The binder covers a largely helical face of a sigma factor from Bacillales, where a stretch of hydrophobic side chains is bordered by charged and polar ones. The sequence shown may be just one domain of that protein.

Target sequence: MELDEVYSRYRTLLFSIAYRMLGSVTHAEDLVQDTFVTLQQKAIHQEEGYIRDLKAYAESLRTAVLII

Starting binder, a 94-residue minibinder: MSKEEEEKKIEEIIDELVEEFGDELYKIADLAKKNVDKEEIIKEKRKILKKMFIVGIERAIKKGLSEEEIELELLLMFKAGEEYFEKLKEKLKS

Backbone model:
Amino acid sequence: MELDEVYSRYRTLLFSIAYRMLGSVTHAEDLVQDTFVTLQQKAIHQEEGYIRDLKAYAESLRTAVLII
Amino acid sequence: MSKEEEEKKIEEIIDELVEEFGDELYKIADLAKKNVDKEEIIKEKRKILKKMFIVGIERAIKKGLSEEEIELELLLMFKAGEEYFEKLKEKLKS
């Protein structure tokens, strides 16, 4: 699973939280984008461990869906 | 979740937030006390919220939380941050 898919799934949730906290659409949009830019940078620099943890999260989501 | 269970979880999160973000939260409370421009306060809030988003996502991945559980964890984390921020503002007044 790629970070683009993680971004797509959580963008609306993170925006909703950011808007409630900041009160500004522009700042909320910038924060959400900045968060995912940072996550992408971490994935590049952290390599095996960080990417493995993100992949494990995706597998946990599939398991949770099957249990439901 | 009951109100009592929610409050207990919020206090546990506050302890974690103080350990990880205490200096940043104190800075935001101090800026608010100094009547610094609202835009500057929002920019400082944005910095801590970014760190909280990243920590929250990384913790949720490690715990193997469902999408709904991740949403709840993030909302509780930000609610705890707001409660701690209000406590800091009260302490700075005294």
């Amino acid at each position: 699973m790629e970070l683009d898919e993680v971004y797509s799934r959580y963008r609306t949730l993170l925006f909703s939280i950011a808007y409630r906290m900041l009160g500004s659409v522009t700042h909320a949009e910038d924060l959400v984008q900045d968060t995912f830019v940072t996550l992408q940078q971490k994935a590049i620099h952290q390599e095996e461990g960080y990417i493995r943890d993100l992949k494990a999260y995706a597998e946990s989501l599939r398991t949770a869906v099957l249990i439901i | 979740m009951s109100k009592e269970e929610e409050e207990k979880k919020i206090e546990e999160i506050i302890d974690e937030l103080v350990e990880e973000f205490g200096d940043e939260l104190y800075k935001i409370a101090d800026l608010a006390k100094k009547n610094v421009d609202k835009e500057e306060i929002i920019k400082e809030k944005r910095k801590i919220l970014k760190k909280m988003f990243i920590v929250g996502i990384e913790r949720a991945i490690k715990k193997g939380l469902s999408e709904e559980e991740i949403e709840l964890e993030l909302l509780l984390m930000f609610k705890a941050g707001e409660e701690y921020f209000e406590k800091l503002k009260e302490k700075l007044k005294s």

All structures and binding effects here come from computation, and none is an experimental finding.

At the start, the binder's second helix runs across target Leu22, Leu31, Asp34, Leu39 and Lys42, while its third helix meets target Tyr10, Leu13, Ile17 and Met21. Each step changes the parent sequence, meaning the best design so far, and its changes are carried forward only if the prediction improves.

## Step 1: positions 67 and 70

Binder Glu67 rests on target Tyr10, and binder Ile70 on Tyr10 and Tyr57. True or false: E67Q+I70G is predicted to impair recognition of the target?

Result: False; predicted recognition improves, and both changes are kept. Gln67 lies against target Arg9, while Gly70 only grazes Tyr10. The binder shifts: its Glu71 reaches Tyr10, its Leu65 backbone hydrogen-bonds to Arg9, and its Arg46 leaves target His27 and pairs with Asp34. Removing bulk may allow this reseating, though neither change is tested alone.

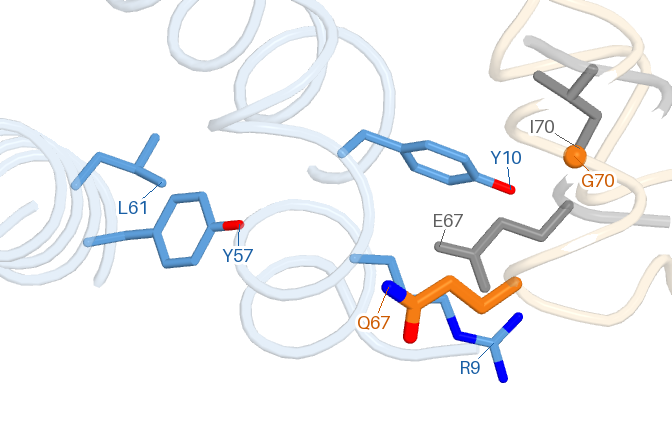
E67Q+I70G near target Arg9, Tyr10 and Tyr57, with old side chains gray, new ones orange and target residues blue. Here and below, any dashes link polar atoms that lie close in one sampled model; the text follows the consensus of the predictions, so the two can differ.

## Step 2: positions 49 and 54

Binder Leu49 touches target Met21, Leu22 and Leu31; binder Ile54 touches Thr38, Leu39 and Lys42. Does L49W+I54E undermine the parent sequence's predicted binding?

Result: Yes, severely, and no reliable binding arrangement emerges. Glutamate may bring a charge too close to target Leu39, or tryptophan may overfill its site.

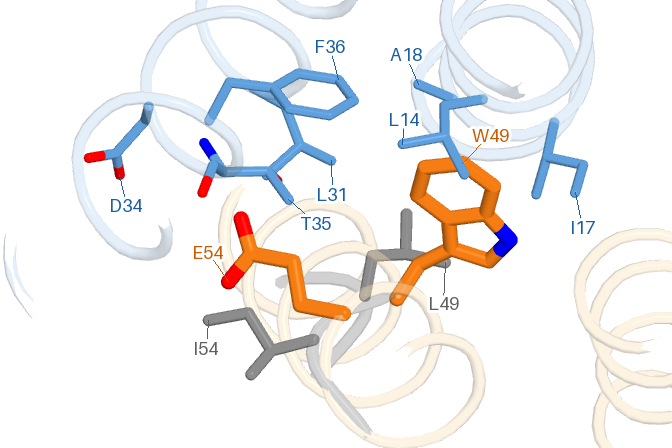
L49W+I54E on the parent's pose, near target Ala18, Leu31 and Thr35.

## Step 3: positions 50, 71 and 78

Binder Lys50 lies on target Leu31, salt-bridges to Asp34 and hydrogen-bonds to Thr38. Binder Glu71 touches Tyr10 and Leu13, and binder Phe78 covers Ile17, Arg20 and Met21. Can the K50F+E71D+F78D variant out-bind the parent sequence in the model?

Result: No, it falls far short, with no dependable placement. Phenylalanine cannot make lysine's polar bonds, and aspartate at 78 probably suits the greasy Ile17 and Met21 poorly.

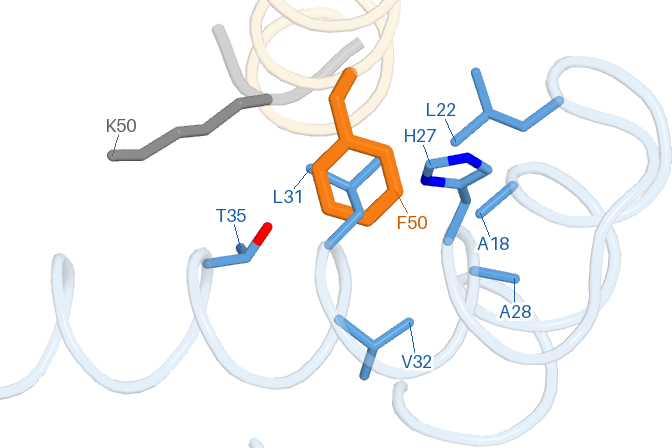
K50F on the parent's pose, near target Leu22, His27 and Leu31.

## Step 4: positions 39, 50 and 60

Binder Glu39 and Ala60 merely brush target His27 and Tyr10, respectively, while binder Lys50 holds Asp34 and Thr38. Does E39Y+K50I+A60Y improve or worsen predicted binding?

Result: It worsens it greatly, leaving the complex uncertain. Losing lysine's charge is again a suspect, although either tyrosine could also crowd the interface.

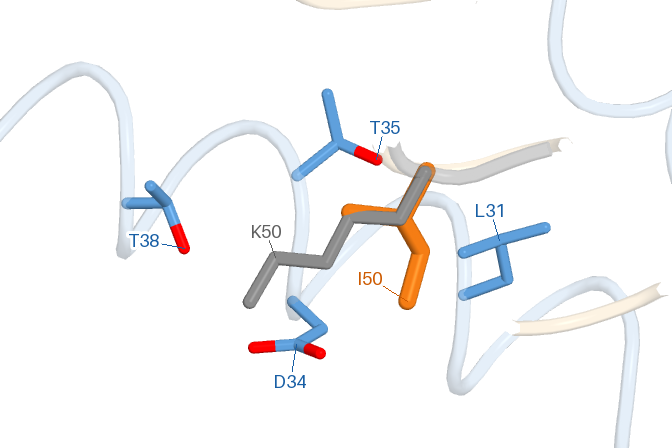
K50I on the parent's pose, near target Leu31, Asp34 and Thr38.

## Step 5: positions 42, 49 and 71

Binder Ile42 touches target His27, binder Leu49 sits on Met21, Leu22 and Leu31, and binder Glu71 meets Tyr10 and Leu13. True or false: I42R+L49M+E71A is predicted to impair recognition?

Result: True, modelled recognition suffers. Arg42 and Met49 retain the old contacts, with Met49 adding target Ala18. Ala71, however, loses Tyr10 and barely reaches Leu13, and binder Ile57 leaves target Phe36 and Leu39. Thinner packing is a plausible cause.

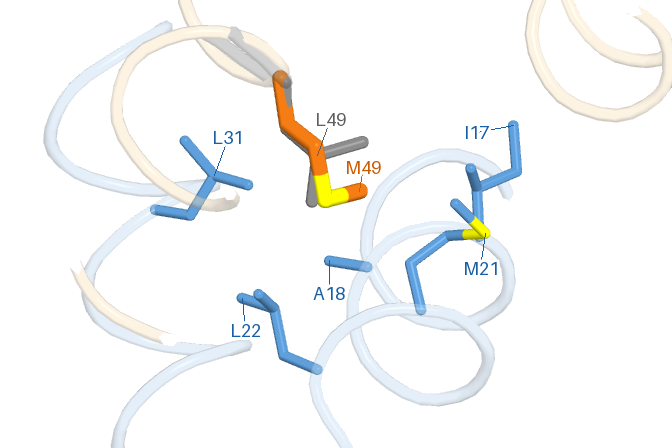
L49M near target Ala18, Met21, Leu22 and Leu31, with the parent overlaid on the new pose.

## Step 6: positions 53, 60 and 82

Binder Phe53 spans target Leu14, Ile17, Ala18 and Leu31. Binder Ala60 grazes Tyr10, and binder Glu82 pairs with Arg20. Does F53L+A60L+E82R undermine the parent sequence's predicted hold?

Result: Yes, it does. Leu60 gains packing on target Tyr10, but Leu53 retains only Leu31, and Arg82 finds no stable partner. Leucine seems too small to replace the ring, and arginine may be repelled by target Arg20.

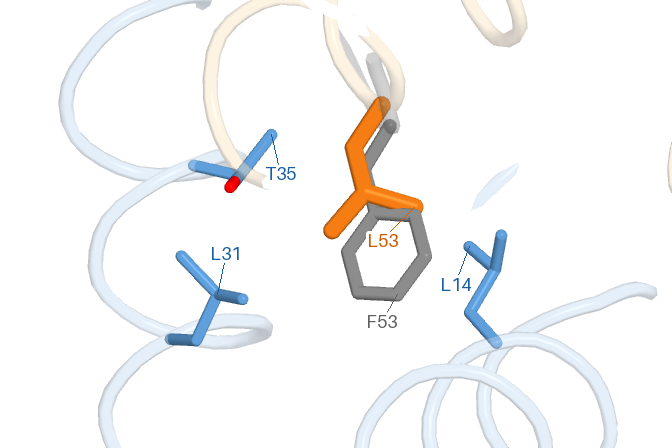
F53L near target Leu14, Leu31 and Thr35, with the parent overlaid on the new pose.

## Step 7: positions 50 and 65

Binder Lys50 bonds to target Asp34 and Thr38, and the backbone of binder Leu65, in a loop, bonds to Arg9. Is K50H+L65V expected to out-bind the parent sequence?

Result: No, it falls well short. His50 keeps the hydrogen bond to target Thr38 but lacks the salt bridge, as suits a mostly uncharged side chain. Val65 loses hold of Arg9, and the binder moves. Either loss could contribute.

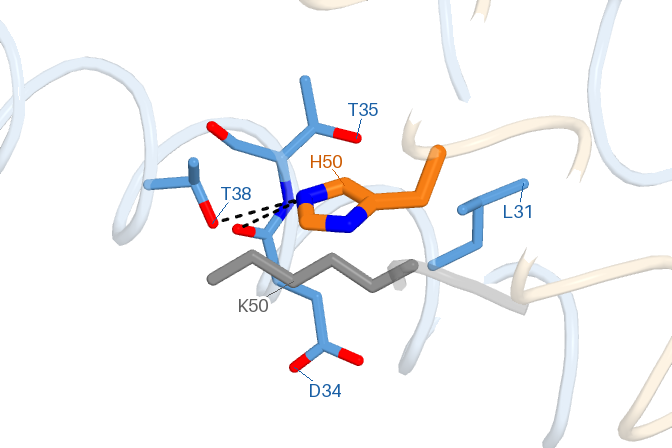
K50H among target Leu31, Asp34, Thr35 and Thr38.

## Step 8: positions 50 and 71

Binder Lys50 reaches across target Leu31 to Asp34 and Thr38, while binder Glu71 leans on Tyr10 and Leu13. Can you tell whether K50N+E71M improves or worsens modelled binding?

Result: It worsens it. Asn50 stays on target Leu31 and hydrogen-bonds to Thr35, but gives up Asp34 and Thr38. Met71 touches only Leu13. A short, neutral amide appears a poor substitute for lysine, though the methionine may share the blame.

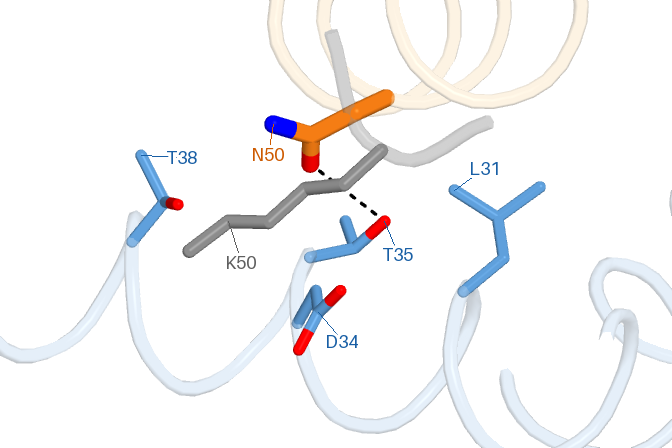
K50N beside target Leu31, Asp34, Thr35 and Thr38.

## Step 9: positions 49 and 58

Binder Leu49 rests on target Met21, Leu22 and Leu31, and binder Glu58 forms a salt bridge with Lys42. True or false: L49Y+E58L is predicted to impair recognition?

Result: False; predicted recognition stays steady, and the parent sequence stands. In a shifted pose, Tyr49 keeps leucine's partners, so a ring can fit here. Leu58 trades the salt bridge for target Leu39, Leu54 and Tyr57, hydrophobic contacts that may compensate.

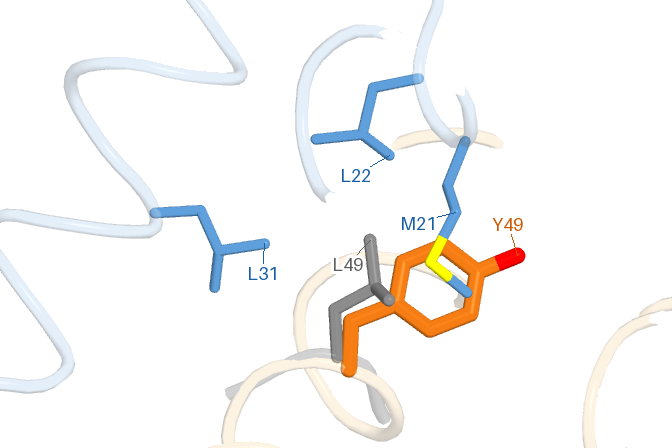
L49Y against target Met21, Leu22 and Leu31, with the parent overlaid on the new pose.

## Step 10: positions 53, 71 and 78

Binder Phe53 and Phe78 cover the patch around target Ile17, and binder Glu71 touches Tyr10 and Leu13. Does F53Y+E71R+F78Y undermine what the parent sequence does well in the model?

Result: Yes, badly, and no trustworthy pose is found. The added hydroxyls may be buried without hydrogen-bond partners, while Arg71 reverses a charge in the neighborhood of target Arg9.

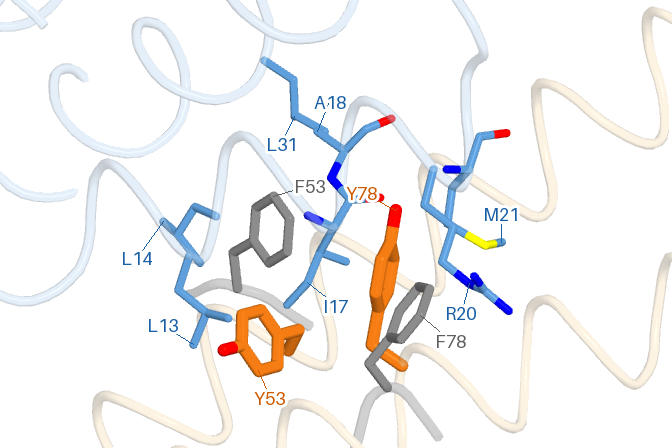
F53Y+F78Y on the parent's pose, near target Leu14, Ile17, Met21 and Leu31.

## Step 11: positions 57 and 71

Binder Ile57 nestles among target Val6, Tyr10, Phe36 and Leu39, with binder Glu71 on Tyr10 and Leu13. Can I57A+E71D out-bind the parent sequence in the prediction?

Result: No, it falls short. The binder moves, leaving its Ala57 against target Tyr57 and its Asp71 hydrogen-bonded to target Ser60 and Thr63. These new bonds apparently cannot repay the lost hydrophobic packing.

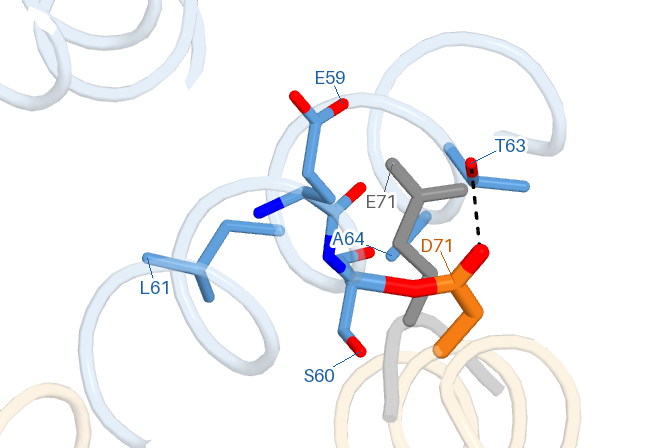
E71D near target Ser60 and Thr63, with the parent overlaid on the new pose.

## Step 12: position 60

Binder Ala60 scarcely reaches target Tyr10. Does A60I improve or worsen predicted binding?

Result: It improves it, and the change is carried forward. Ile60 packs against target Tyr10, the binder's Ser66 backbone hydrogen-bonds to that tyrosine, and binder Leu74 gains target Leu14. Some contacts lapse, including the backbone bond to Arg9. The larger, branched side chain probably fills space that alanine leaves empty.

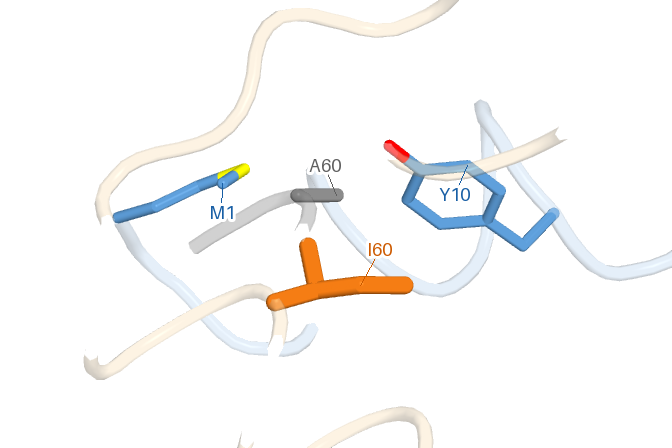
A60I beside target Met1 and Tyr10.

## Step 13: position 46

Binder Arg46 lies on target Leu31 and salt-bridges to Asp34. True or false: R46A is predicted to impair recognition?

Result: False; modelled recognition holds level, and the change is not kept. The pose adjusts, Ala46 and binder Ile42 meet target Leu22, and binder Glu39 hydrogen-bonds to His27. The salt bridge looks dispensable, perhaps because these contacts offset its loss.

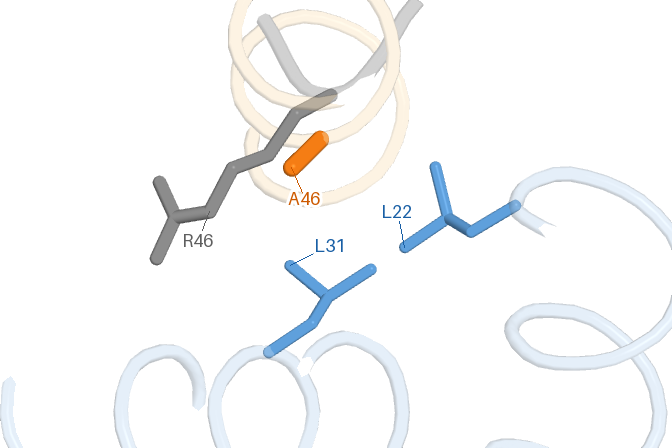
R46A near target Leu22 and Leu31, with the parent overlaid on the new pose.

## Step 14: position 75

Binder Leu75 touches target Leu13. Does L75Q undermine the parent sequence's predicted binding?

Result: No, it keeps pace, so the parent sequence stays. Gln75 still rests on target Leu13, suggesting that glutamine's carbon stem supplies enough contact here.

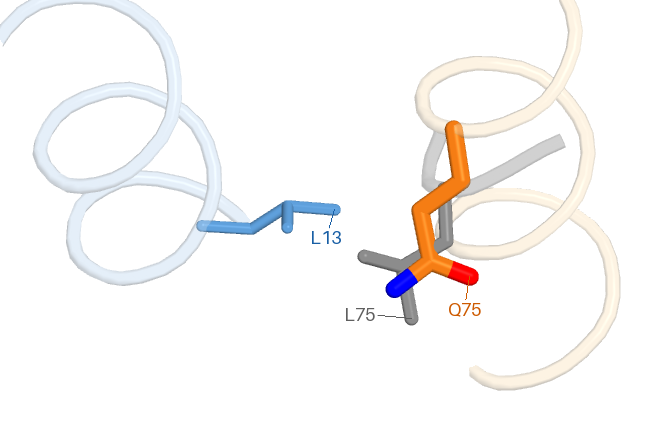
L75Q next to target Leu13.

## Step 15: positions 74 and 82

Binder Leu74 fits against target Tyr10, Leu13 and Leu14, and binder Glu82 pairs with Arg20. Is L74Y+E82S expected to out-bind the parent sequence?

Result: No, it falls short. Tyr74 loses target Tyr10, Ser82 makes no lasting contact, and the binder shifts. An oversized ring, the missing salt bridge or both could be responsible.

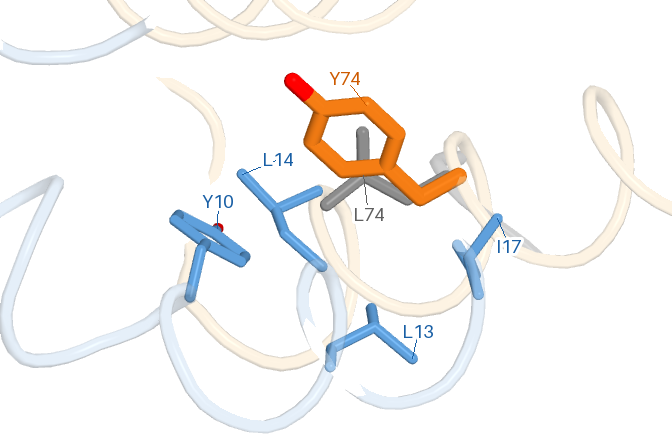
L74Y near target Tyr10, Leu13 and Leu14, with the parent overlaid on the new pose.

## Step 16: position 60

Binder Ile60 sits against target Tyr10. Can you tell whether I60L improves or worsens modelled binding?

Result: It worsens it. Leu60 still touches target Tyr10, but the binder moves. It regains the backbone bond to Arg9 while losing the one to Tyr10, along with binder Leu74's contact with Leu14. The two side chains are isomers, so the branch position probably matters.

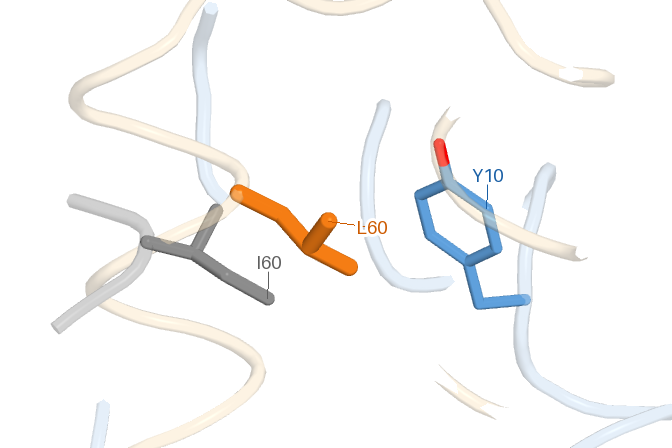
I60L beside target Tyr10, with the parent overlaid on the new pose.

## Step 17: positions 33, 37 and 75

Binder Lys33, in the first helix, and Asp37, in a loop, have no steady target partners; binder Leu75 touches Leu13. True or false: K33V+D37P+L75Q is predicted to impair recognition?

Result: False; predicted recognition improves, and all three changes are kept. Gln75 stays on target Leu13, and binder Phe53 gains Thr35, though binder Phe78 loses Arg20 and Met21. Since L75Q alone looks neutral, the gain probably involves Val33 or Pro37, neither of which holds the target. Proline might stiffen the loop.

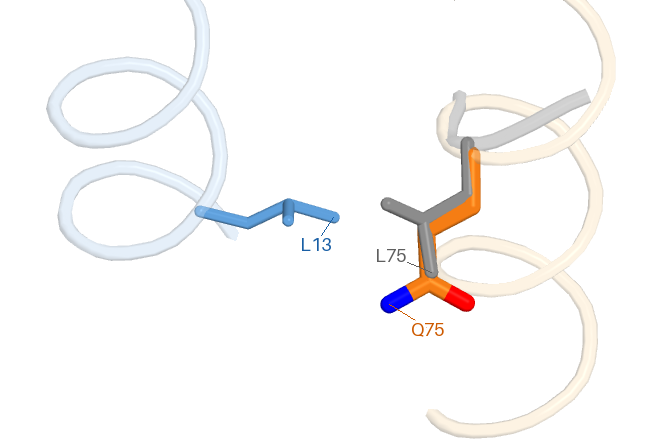
L75Q alongside target Leu13.

## Step 18: positions 73, 81 and 87

Binder Glu73, Gly81 and Lys87, all in the third helix, make no lasting contact with the target. Does E73S+G81A+K87R undermine the parent sequence's predicted binding?

Result: No, it builds on it, and the changes are carried forward. None of the new side chains engages the target, although binder Phe78 regains Met21. The contacts explain little; alanine may steady the helix better than glycine.

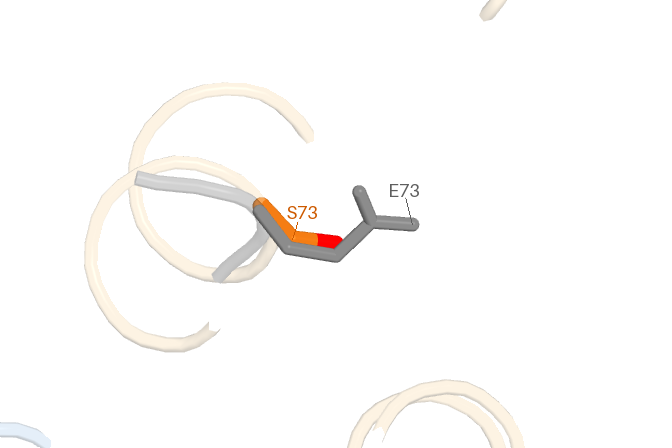
E73S, with no target residue close enough to draw.

## Step 19: positions 46 and 49

Binder Arg46 meets target Leu31 and Asp34, and binder Leu49 covers Met21, Leu22 and Leu31. Can R46A+L49I out-bind the parent sequence in the model?

Result: No, it ties, and is not kept. Ile49 preserves leucine's contacts, while Ala46 only skims target Leu22 and Leu31. Binder Glu39 and Ile42 again pick up His27 and Leu22, possibly offsetting the lost salt bridge.

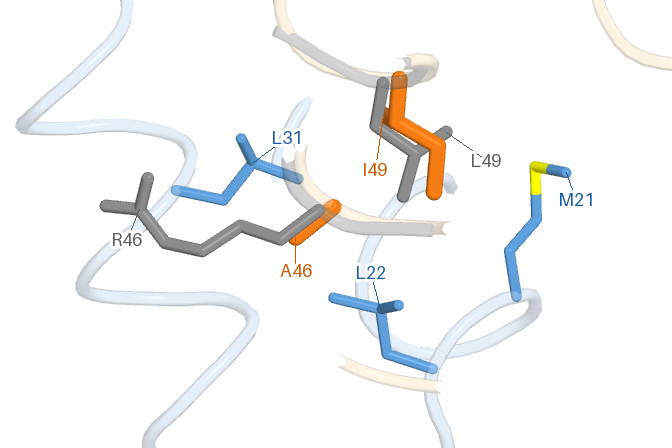
R46A+L49I near target Met21, Leu22 and Leu31, with the parent overlaid on the new pose.

## The best design

The design from step 18 is the best overall, with a confidently modelled interface and far better predicted binding than the start. It carries K33V+D37P+A60I+E67Q+I70G+E73S+L75Q+G81A+K87R.

Final sequence: MSKEEEEKKIEEIIDELVEEFGDELYKIADLAVKNVPKEEIIKEKRKILKKMFIVGIERIIKKGLSQEEGELSLQLMFKAAEEYFERLKEKLKS

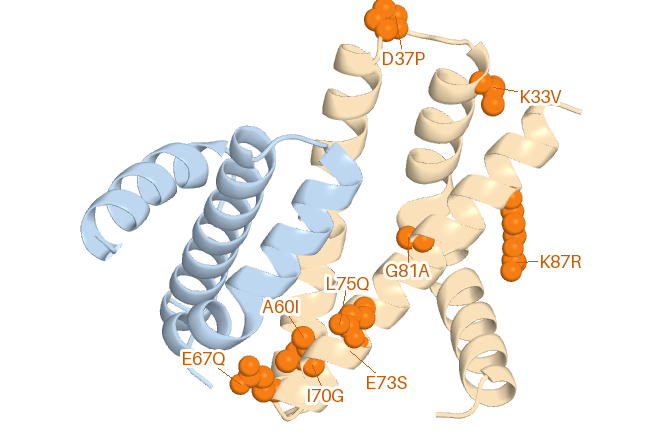
The final complex, with the target pale blue, the binder pale orange and side chains that differ from the start as orange spheres.

## What does this target want from a binder?

The predictions favor a continuous hydrophobic face: binder Phe53 and Phe78 around target Ile17, Ile54 and Ile57 against target Leu39, and Leu74 on target Tyr10, Leu13 and Leu14. At binder position 60, isoleucine beats both alanine and leucine beside Tyr10, the clearest lesson from single changes.

Along the border, they favor binder Lys50 paired with target Asp34 and Thr38, Glu82 with Arg20, and Glu71 lying on Tyr10 and Leu13. Every variant replacing one of these fares worse, though always alongside other changes. Binder Gln67 and Gly70 help as a pair, and changes away from the interface can help too.

There is more freedom at binder position 46, which accepts alanine, at 75, which accepts glutamine, and at 49, where isoleucine and tyrosine appear in neutral variants. With the caution due to combined changes, the predictions argue against shrinking binder residues 53 or 57, putting acids at 54 or 78, or placing tyrosine at 53, 74 or 78.